Side-chain edits in a minibinder against aspartate kinase

The binder covered a surface made of an extended stretch at the start of the target chain, one face of a helix, and the edge of a neighboring sheet. The target was aspartate kinase from Sporomusaceae, possibly a single domain of it, and the binder was a minibinder of 82 residues. All structures and outcomes here were computed, and none was confirmed by experiment.

Target sequence: MDRMLEVTELTVESVSIEDELITTVDSFTCVAHVRVNLLNGPGAVTRMLQELAANHVNLELISIRAGQVMFTVPEEAVETVCAGLKQFDCCFDIEKQCSIVSISGGKVTQVPDLTARITGELLSEEIPLLRMLGSVHQITMLLPTAHLPSMVTILESKFGIAFG

Starting binder sequence: SRYRLTIRIPREDFNDDVLEFLLRAFFSIFGPSMEVTLVPRKKDVYLVLDLTEEDVRKLFGDSDEVVLESGGFKLVIKRRRR

Modelled complex:
């Protein structure tokens, strides 16, 4: 039996100057970054994520590459994640003491070069950026917590972005 | 990236077979380093890809519509022109 998936439109990401306004900035600490290398290909991804969710693990920033899945969890969930992942044919790495920084605004990800400008400034200050993900209204970054104060300073001084 | 491809899958249709179909198709077209972001929501699951202009050319060629079909699954992707 054939299954029909919904028609999807490719969206050209374009931004007008009026959409540059940043309205909120949030940060969260005590996050662990999990990288999983799957030895059995992508068919196991959904089962793995469902197993972790069934154990009440809050998964964020889920990204999938060929043979690799990355996500974040609260640090208190790390033991549960380890136990769950051992049921799968995979290798994994967990980095604790990470923080998530989210920048929200009208059409934040559509501002020309904003993500490139932020990334470039962080690199010039030698701040490690572990992940950067964008949606229409939000830029989300993952970094080691030790570097959070430096990122806050850069966002405030170079981009005029204030933490609440 | 200059382009974003978003695929909405109703929760009742989301399973390992659908995800495997989509991942295999996209890794075949764009290569193994392509990153697919999974965004679960209450009623839907979204797959999001950030594409370069070269990636868009690989996907569409000269067409405004692409049909990806395998193993009983079919995905139709359309582009809009400005």
């Amino acid at each position: 039996m054939d299954r029909m998936l919904e028609v999807t439109e490719l969206t050209v990401e374009s931004v007008s100057i009026e959409d540059e306004l940043i309205t909120t900035v949030d940060s969260f600490t005590c996050v662990a970054h999990v990288r999983v290398n799957l030895l059995n290909g992508p068919g196991a991804v959904t089962r793995m994520l469902q197993e972790l969710a069934a154990n009440h693990v809050n998964l964020e920033l889920i990204s999938i590459r060929a043979g690799q899945v990355m996500f974040t969890v609260p640090e208190e969930a790390v033991e549960t994640v380890c136990a769950g992942l051992k049921q799968f044919d995979c290798c994994f790495d967990i980095e604790k003491q990470c923080s998530i920084v989210s920048i929200s605004g009208g059409k934040v990800t559509q501002v020309p070069d904003l993500t490139a400008r932020i990334t470039g400034e962080l690199l010039s200050e030698e701040i490690p950026l572990l992940r950067m993900l964008g949606s229409v209204h939000q830029i989300t970054m993952l970094l080691p917590t030790a570097h959070l104060p430096s990122m806050v300073t850069i966002l405030e001084s170079k981009f005029g972005i204030a933490f609440g | 990236s200059r382009y974003r491809l978003t695929i909405r899958i109703p929760r009742e249709d989301f399973n390992d077979d659908v995800l495997e179909f989509l991942l295999r198709a996209f890794f075949s077209i764009f290569g193994p380093s392509m990153e697919v972001t999974l965004v679960p929501r209450k009623k839907d699951v979204y797959l999001v890809l950030d594409l370069t202009e070269e990636d868009v050319r690989k996907l569409f060629g000269d067409s405004d519509e692409v049909v990806l079909e395998s193993g009983g699954f079919k995905l139709v992707i359309k582009r809009r022109r400005r």

Every edit was made in the binder, and each variant was compared with the best design so far.

The first edit was K78R, in the binder's fifth strand, where the lysine packed against target V7. The variant ranked about the same and was not kept. The arginine made no lasting contact with the target, which suggested that the packing at this position contributed little.

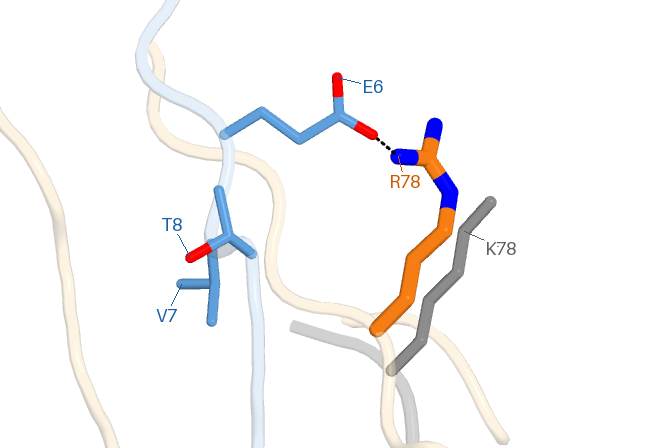
K78R near target E6, V7 and T8, with the old side chain in gray, the new one in orange and the target's residues in blue. Throughout, dashed lines are the polar contacts of just the one model drawn; only those that persist from model to model count as bonds in the text.

L23F changed a leucine in the binder's first helix that lay against target P42 and I64. The edit was predicted to be harmful and was dropped. The complex could no longer be modelled with confidence. A rigid aromatic ring may have been too bulky for the space between the target's helix and sheet.

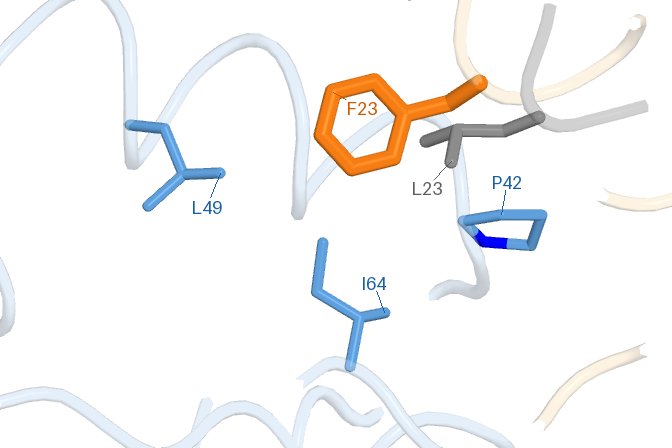
L23F with target P42, L49 and I64.

In the binder's first strand, L5W replaced a leucine that touched target L10. The ranking hardly moved, and the leucine stayed. Tryptophan found no stable contact, binder Y3 left target L10, and binder R4 lost its backbone hydrogen bond to target T11 and its salt bridge to E13. These contacts did not explain why the ranking held.

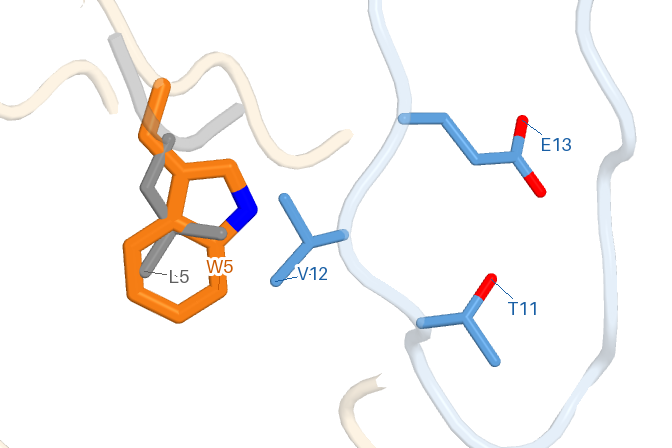
L5W with target T11, V12 and E13, the old binder laid onto the new pose.

D16A removed an aspartate in the first helix that packed on and hydrogen-bonded to target T46, and made both a salt bridge with target R47 and a hydrogen bond to its backbone. The variant ranked higher and became the best design so far. Alanine kept only the packing on T46. Binder E20 and R24 gained contact with target P42, while binder L38 lost target I64. The small, helix-favoring alanine may have let the helix settle against P42, and it avoided the cost of stripping water from a charge.

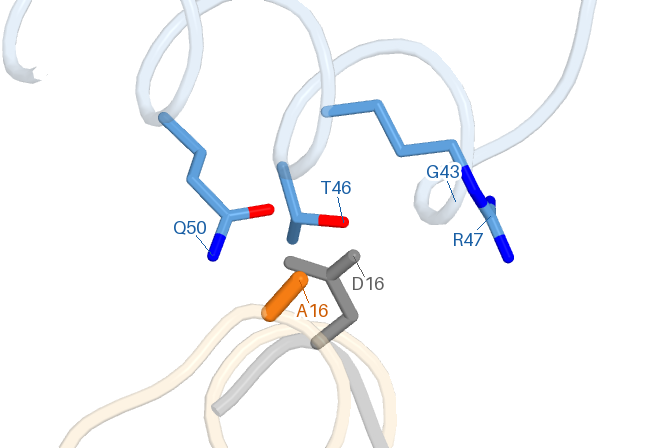
D16A with target G43, T46, R47 and Q50.

L51E put a charge in the third strand, where the leucine had no regular contact with the target. The calculation disfavored it, so it was discarded. The glutamate stayed off the target too, but binder F27 lost target I64, P32 lost its backbone bond to target A66, and P40 lost target I62. Binder V76 and R79 picked up target M4 and L10. The leucine probably supported the binder's own fold, and through it the interface.

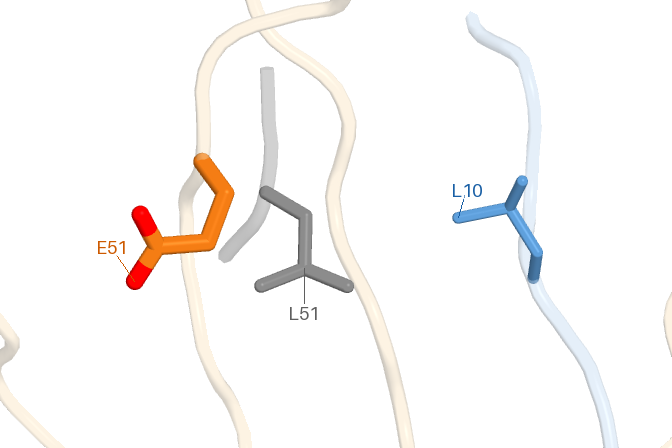
L51E with target L10.

Y3K exchanged a first-strand tyrosine that rested on target V12. This variant ranked worse and was set aside. Lysine still reached V12, and binder F60 gained target L10 while binder P40 lost target I62. A flexible, charged chain was probably a poorer cover for this hydrophobic patch than a flat ring.

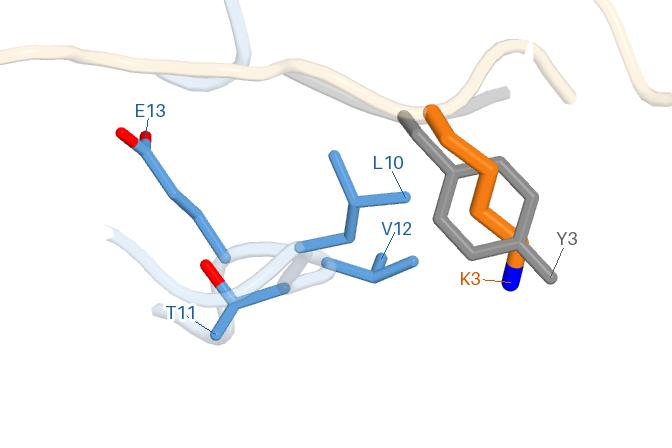
Y3K with target L10, T11, V12 and E13.

L38W fell in the second strand, where the leucine packed on target I62 and shared a backbone hydrogen bond with it. The edit was computed to be strongly unfavorable and was not kept. No reliable arrangement of the two chains emerged. Paired backbones leave a side chain little freedom to escape crowding, and tryptophan was likely too large.

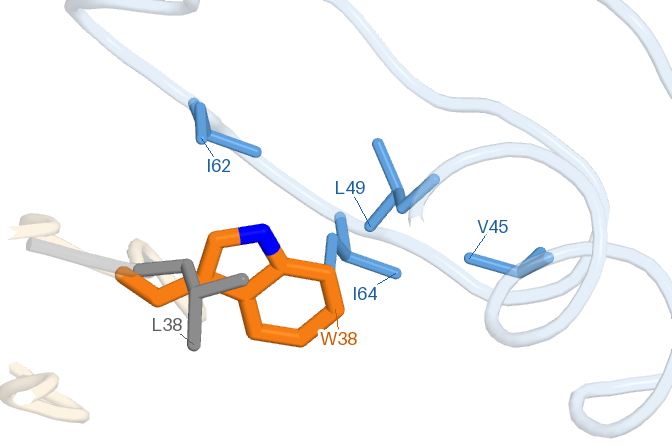
L38W laid onto the earlier design's pose, with target V45, L49, I62 and I64.

E35L altered a loop glutamate that lay against target S63 and R65, with a hydrogen bond to the former and a salt bridge to the latter. It was predicted to be harmless, but with no gain it was not adopted. Leucine kept the packing without the polar bonds. Elsewhere, binder D13 gained a hydrogen bond and a salt bridge with target R3, binder F60 met target L10, and binder P40 left target I62. Either the glutamate's polar bonds mattered little or the new contacts offset their loss.

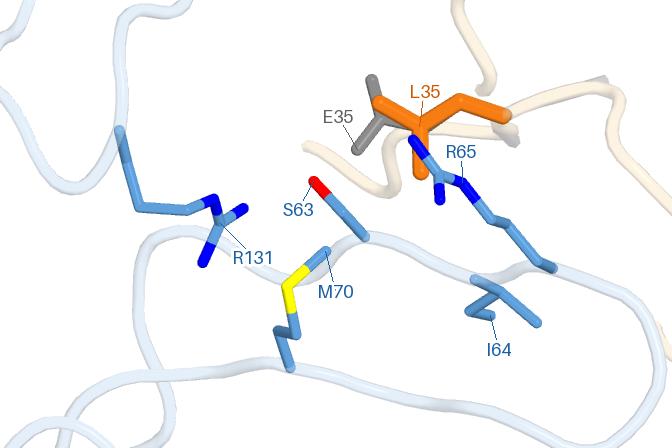
E35L with target S63, I64, R65, M70 and R131.

L19K changed a first-helix leucine that sat against target T46. The variant ranked far lower and was dropped. Its position on the target became uncertain, plausibly because the edit put a charge where the two helices met through nonpolar packing.

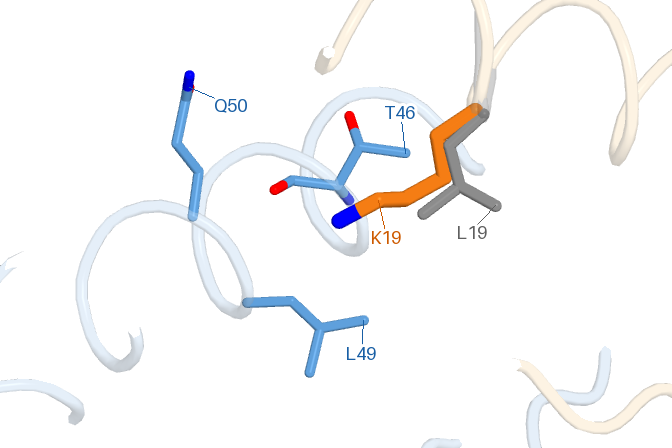
L19K laid onto the earlier design's pose, with target T46, L49 and Q50.

V36Y replaced a second-strand valine whose backbone was hydrogen-bonded to target I64. The calculation strongly disfavored the edit, and valine remained. The prediction gave no trustworthy complex. Tyrosine has the same backbone groups, so the likely difficulty was its large ring keeping the strands from pairing.

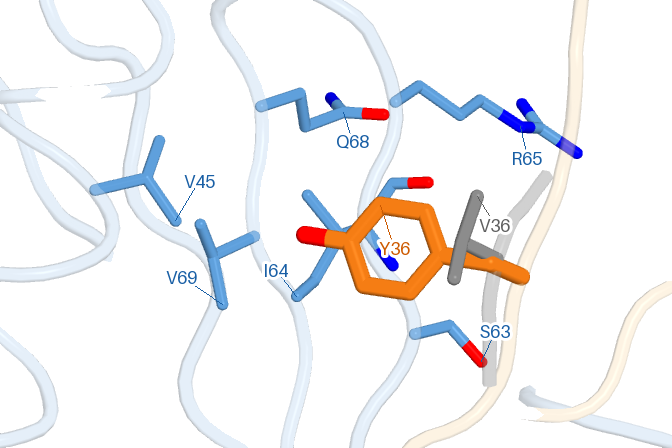
V36Y laid onto the earlier design's pose, with target V45, S63, I64, R65, Q68 and V69.

L38F returned to the leucine that packed on target I62 and paired with its backbone. It ranked far worse and was discarded. As with tryptophan, the binder could not be placed with confidence. Both rings were hydrophobic, so size and shape appeared to be the limitation here.

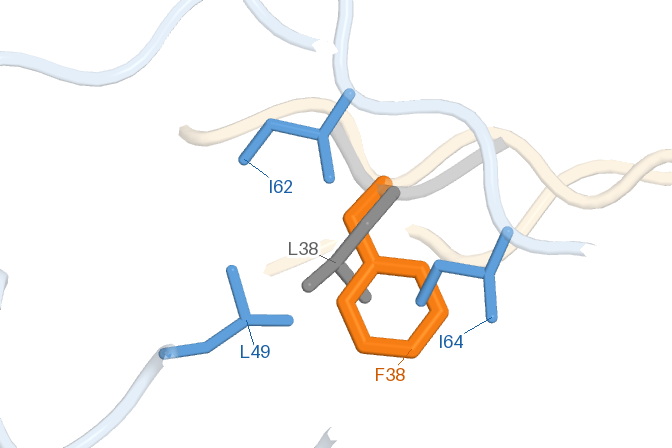
L38F laid onto the earlier design's pose, with target L49, I62 and I64.

In the fifth strand, L75M exchanged a leucine that touched target L5. The edit was predicted to be helpful and joined D16A in the best design so far. Methionine touched the same residue, so the contacts alone did not explain the gain. Its longer, unbranched chain may have fitted more closely around the target's leucine.

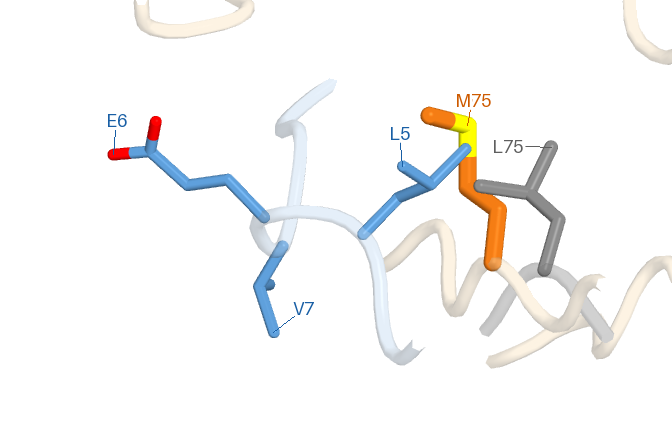
L75M with target L5, E6 and V7.

Y3F removed the hydroxyl from the tyrosine, which in this design lay on both target L10 and V12. The calculation was essentially neutral about it, and tyrosine was retained. Phenylalanine covered the same residues, and binder R4 gained a hydrogen bond to the backbone of target G134. Taken with Y3K, this suggested that the ring mattered and the hydroxyl did not.

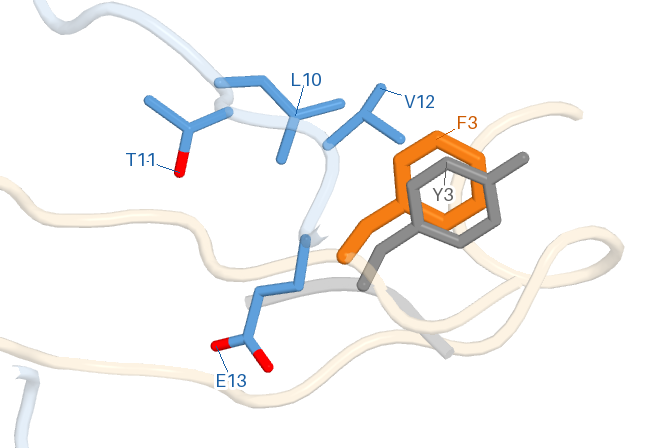
Y3F with target L10, T11, V12 and E13.

R41F changed a loop arginine that only grazed target S135 and Q138. The variant ranked lower and was not carried forward. Phenylalanine packed against target H137, and binder L38 regained target I64, so the contacts gave no reason for the decline. A position at the rim, probably open to water, may have suited a charged side chain better.

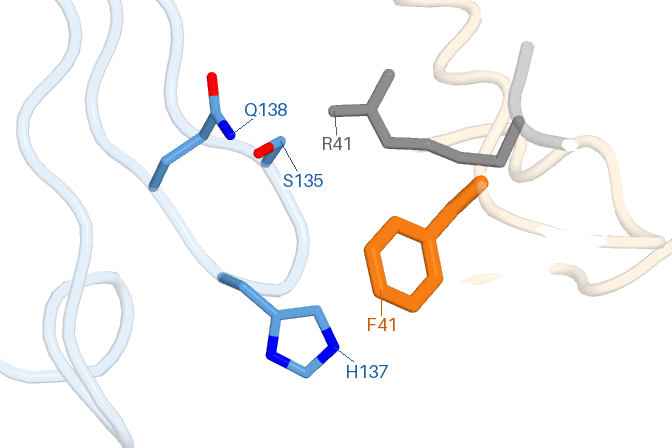
R41F with target S135, H137 and Q138.

E20V replaced a first-helix glutamate that lay against target P42 and G43. The edit was predicted to be very harmful, and glutamate stayed. The modelled complex became unreliable. Valine branches close to the backbone and suits helices poorly, so it may have distorted the binder's helix or crowded this close approach to the target.

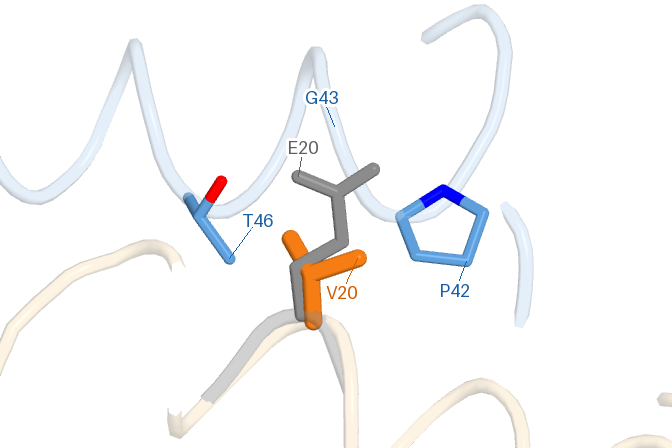
E20V laid onto the earlier design's pose, with target P42, G43 and T46.

T37V edited a second-strand threonine that made only glancing contact with target I62, S63 and L133. It was computed to be favorable and was added to the best design so far. Valine packed against L133. Swapping a hydroxyl for a methyl kept the branched shape that suits a strand and probably gave the target's leucine a better nonpolar partner.

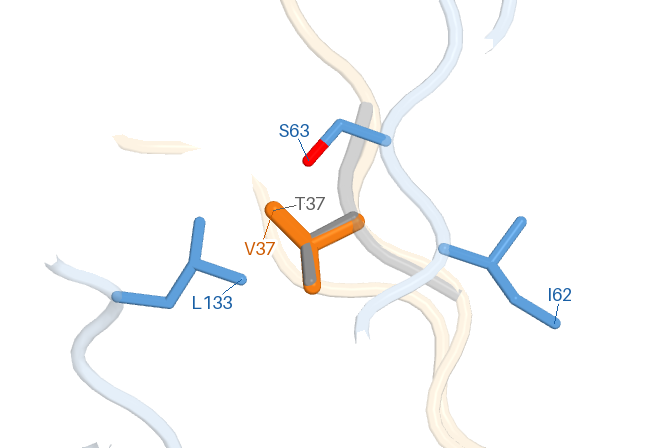
T37V with target I62, S63 and L133.

G72K added a side chain to a loop glycine whose backbone was hydrogen-bonded to target R3. The variant ranked neither better nor worse to any real degree and was not kept. The backbone bond survived. Binder D13 gained packing and a salt bridge with target R3, while binder R80 lost its salt bridge to target E9. The position seemed to act through its backbone, with room to spare for a side chain.

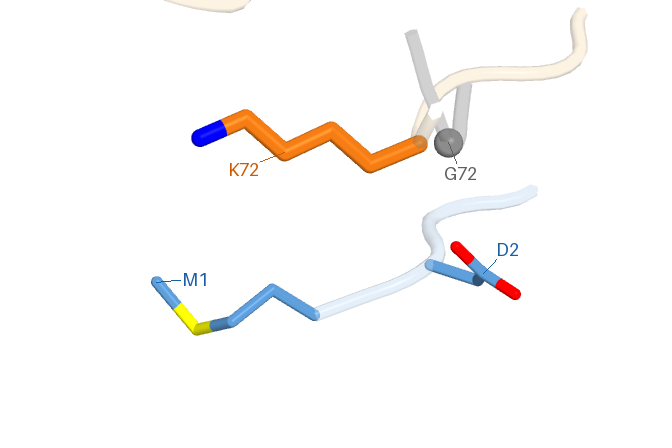
G72K with target M1 and D2.

The best design overall carried D16A+T37V+L75M. It ranked far better than the starting design, and its interface was predicted with confidence.

Final binder sequence: SRYRLTIRIPREDFNADVLEFLLRAFFSIFGPSMEVVLVPRKKDVYLVLDLTEEDVRKLFGDSDEVVLESGGFKMVIKRRRR

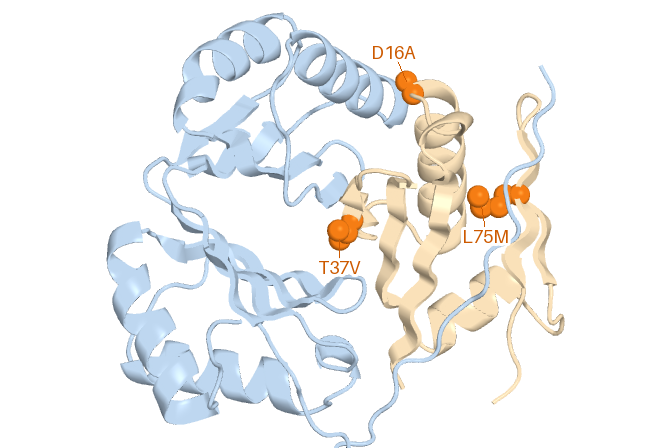
The whole final complex, with the target in pale blue, the binder in pale orange and the side chains that differ from the start as orange spheres.

The predictions favored a binder that paired its backbone with the target in two regions. Binder V36 and L38 ran along target I64 and I62, where these aliphatic side chains were preferred to aromatic ones, and valine at binder position 37 suited target L133. Binder R4, G72, K74 and K78 paired with the target's opening stretch. There the calculation favored methionine at binder position 75 against target L5, and an aromatic ring at binder position 3 over target L10 and V12.

Against the target's helix, the predictions favored alanine at binder position 16, leucine at 19 and 23, and glutamate at 20. The changes to avoid were rings at binder positions 23, 36, 38 and 41, lysine at 3 or 19, valine at 20, and glutamate at 51, away from the interface. The salt bridges of binder D16 and E35 could be given up at no predicted cost. Overall, the calculations favored intact strand pairing and nonpolar side chains of modest size that fitted the space available.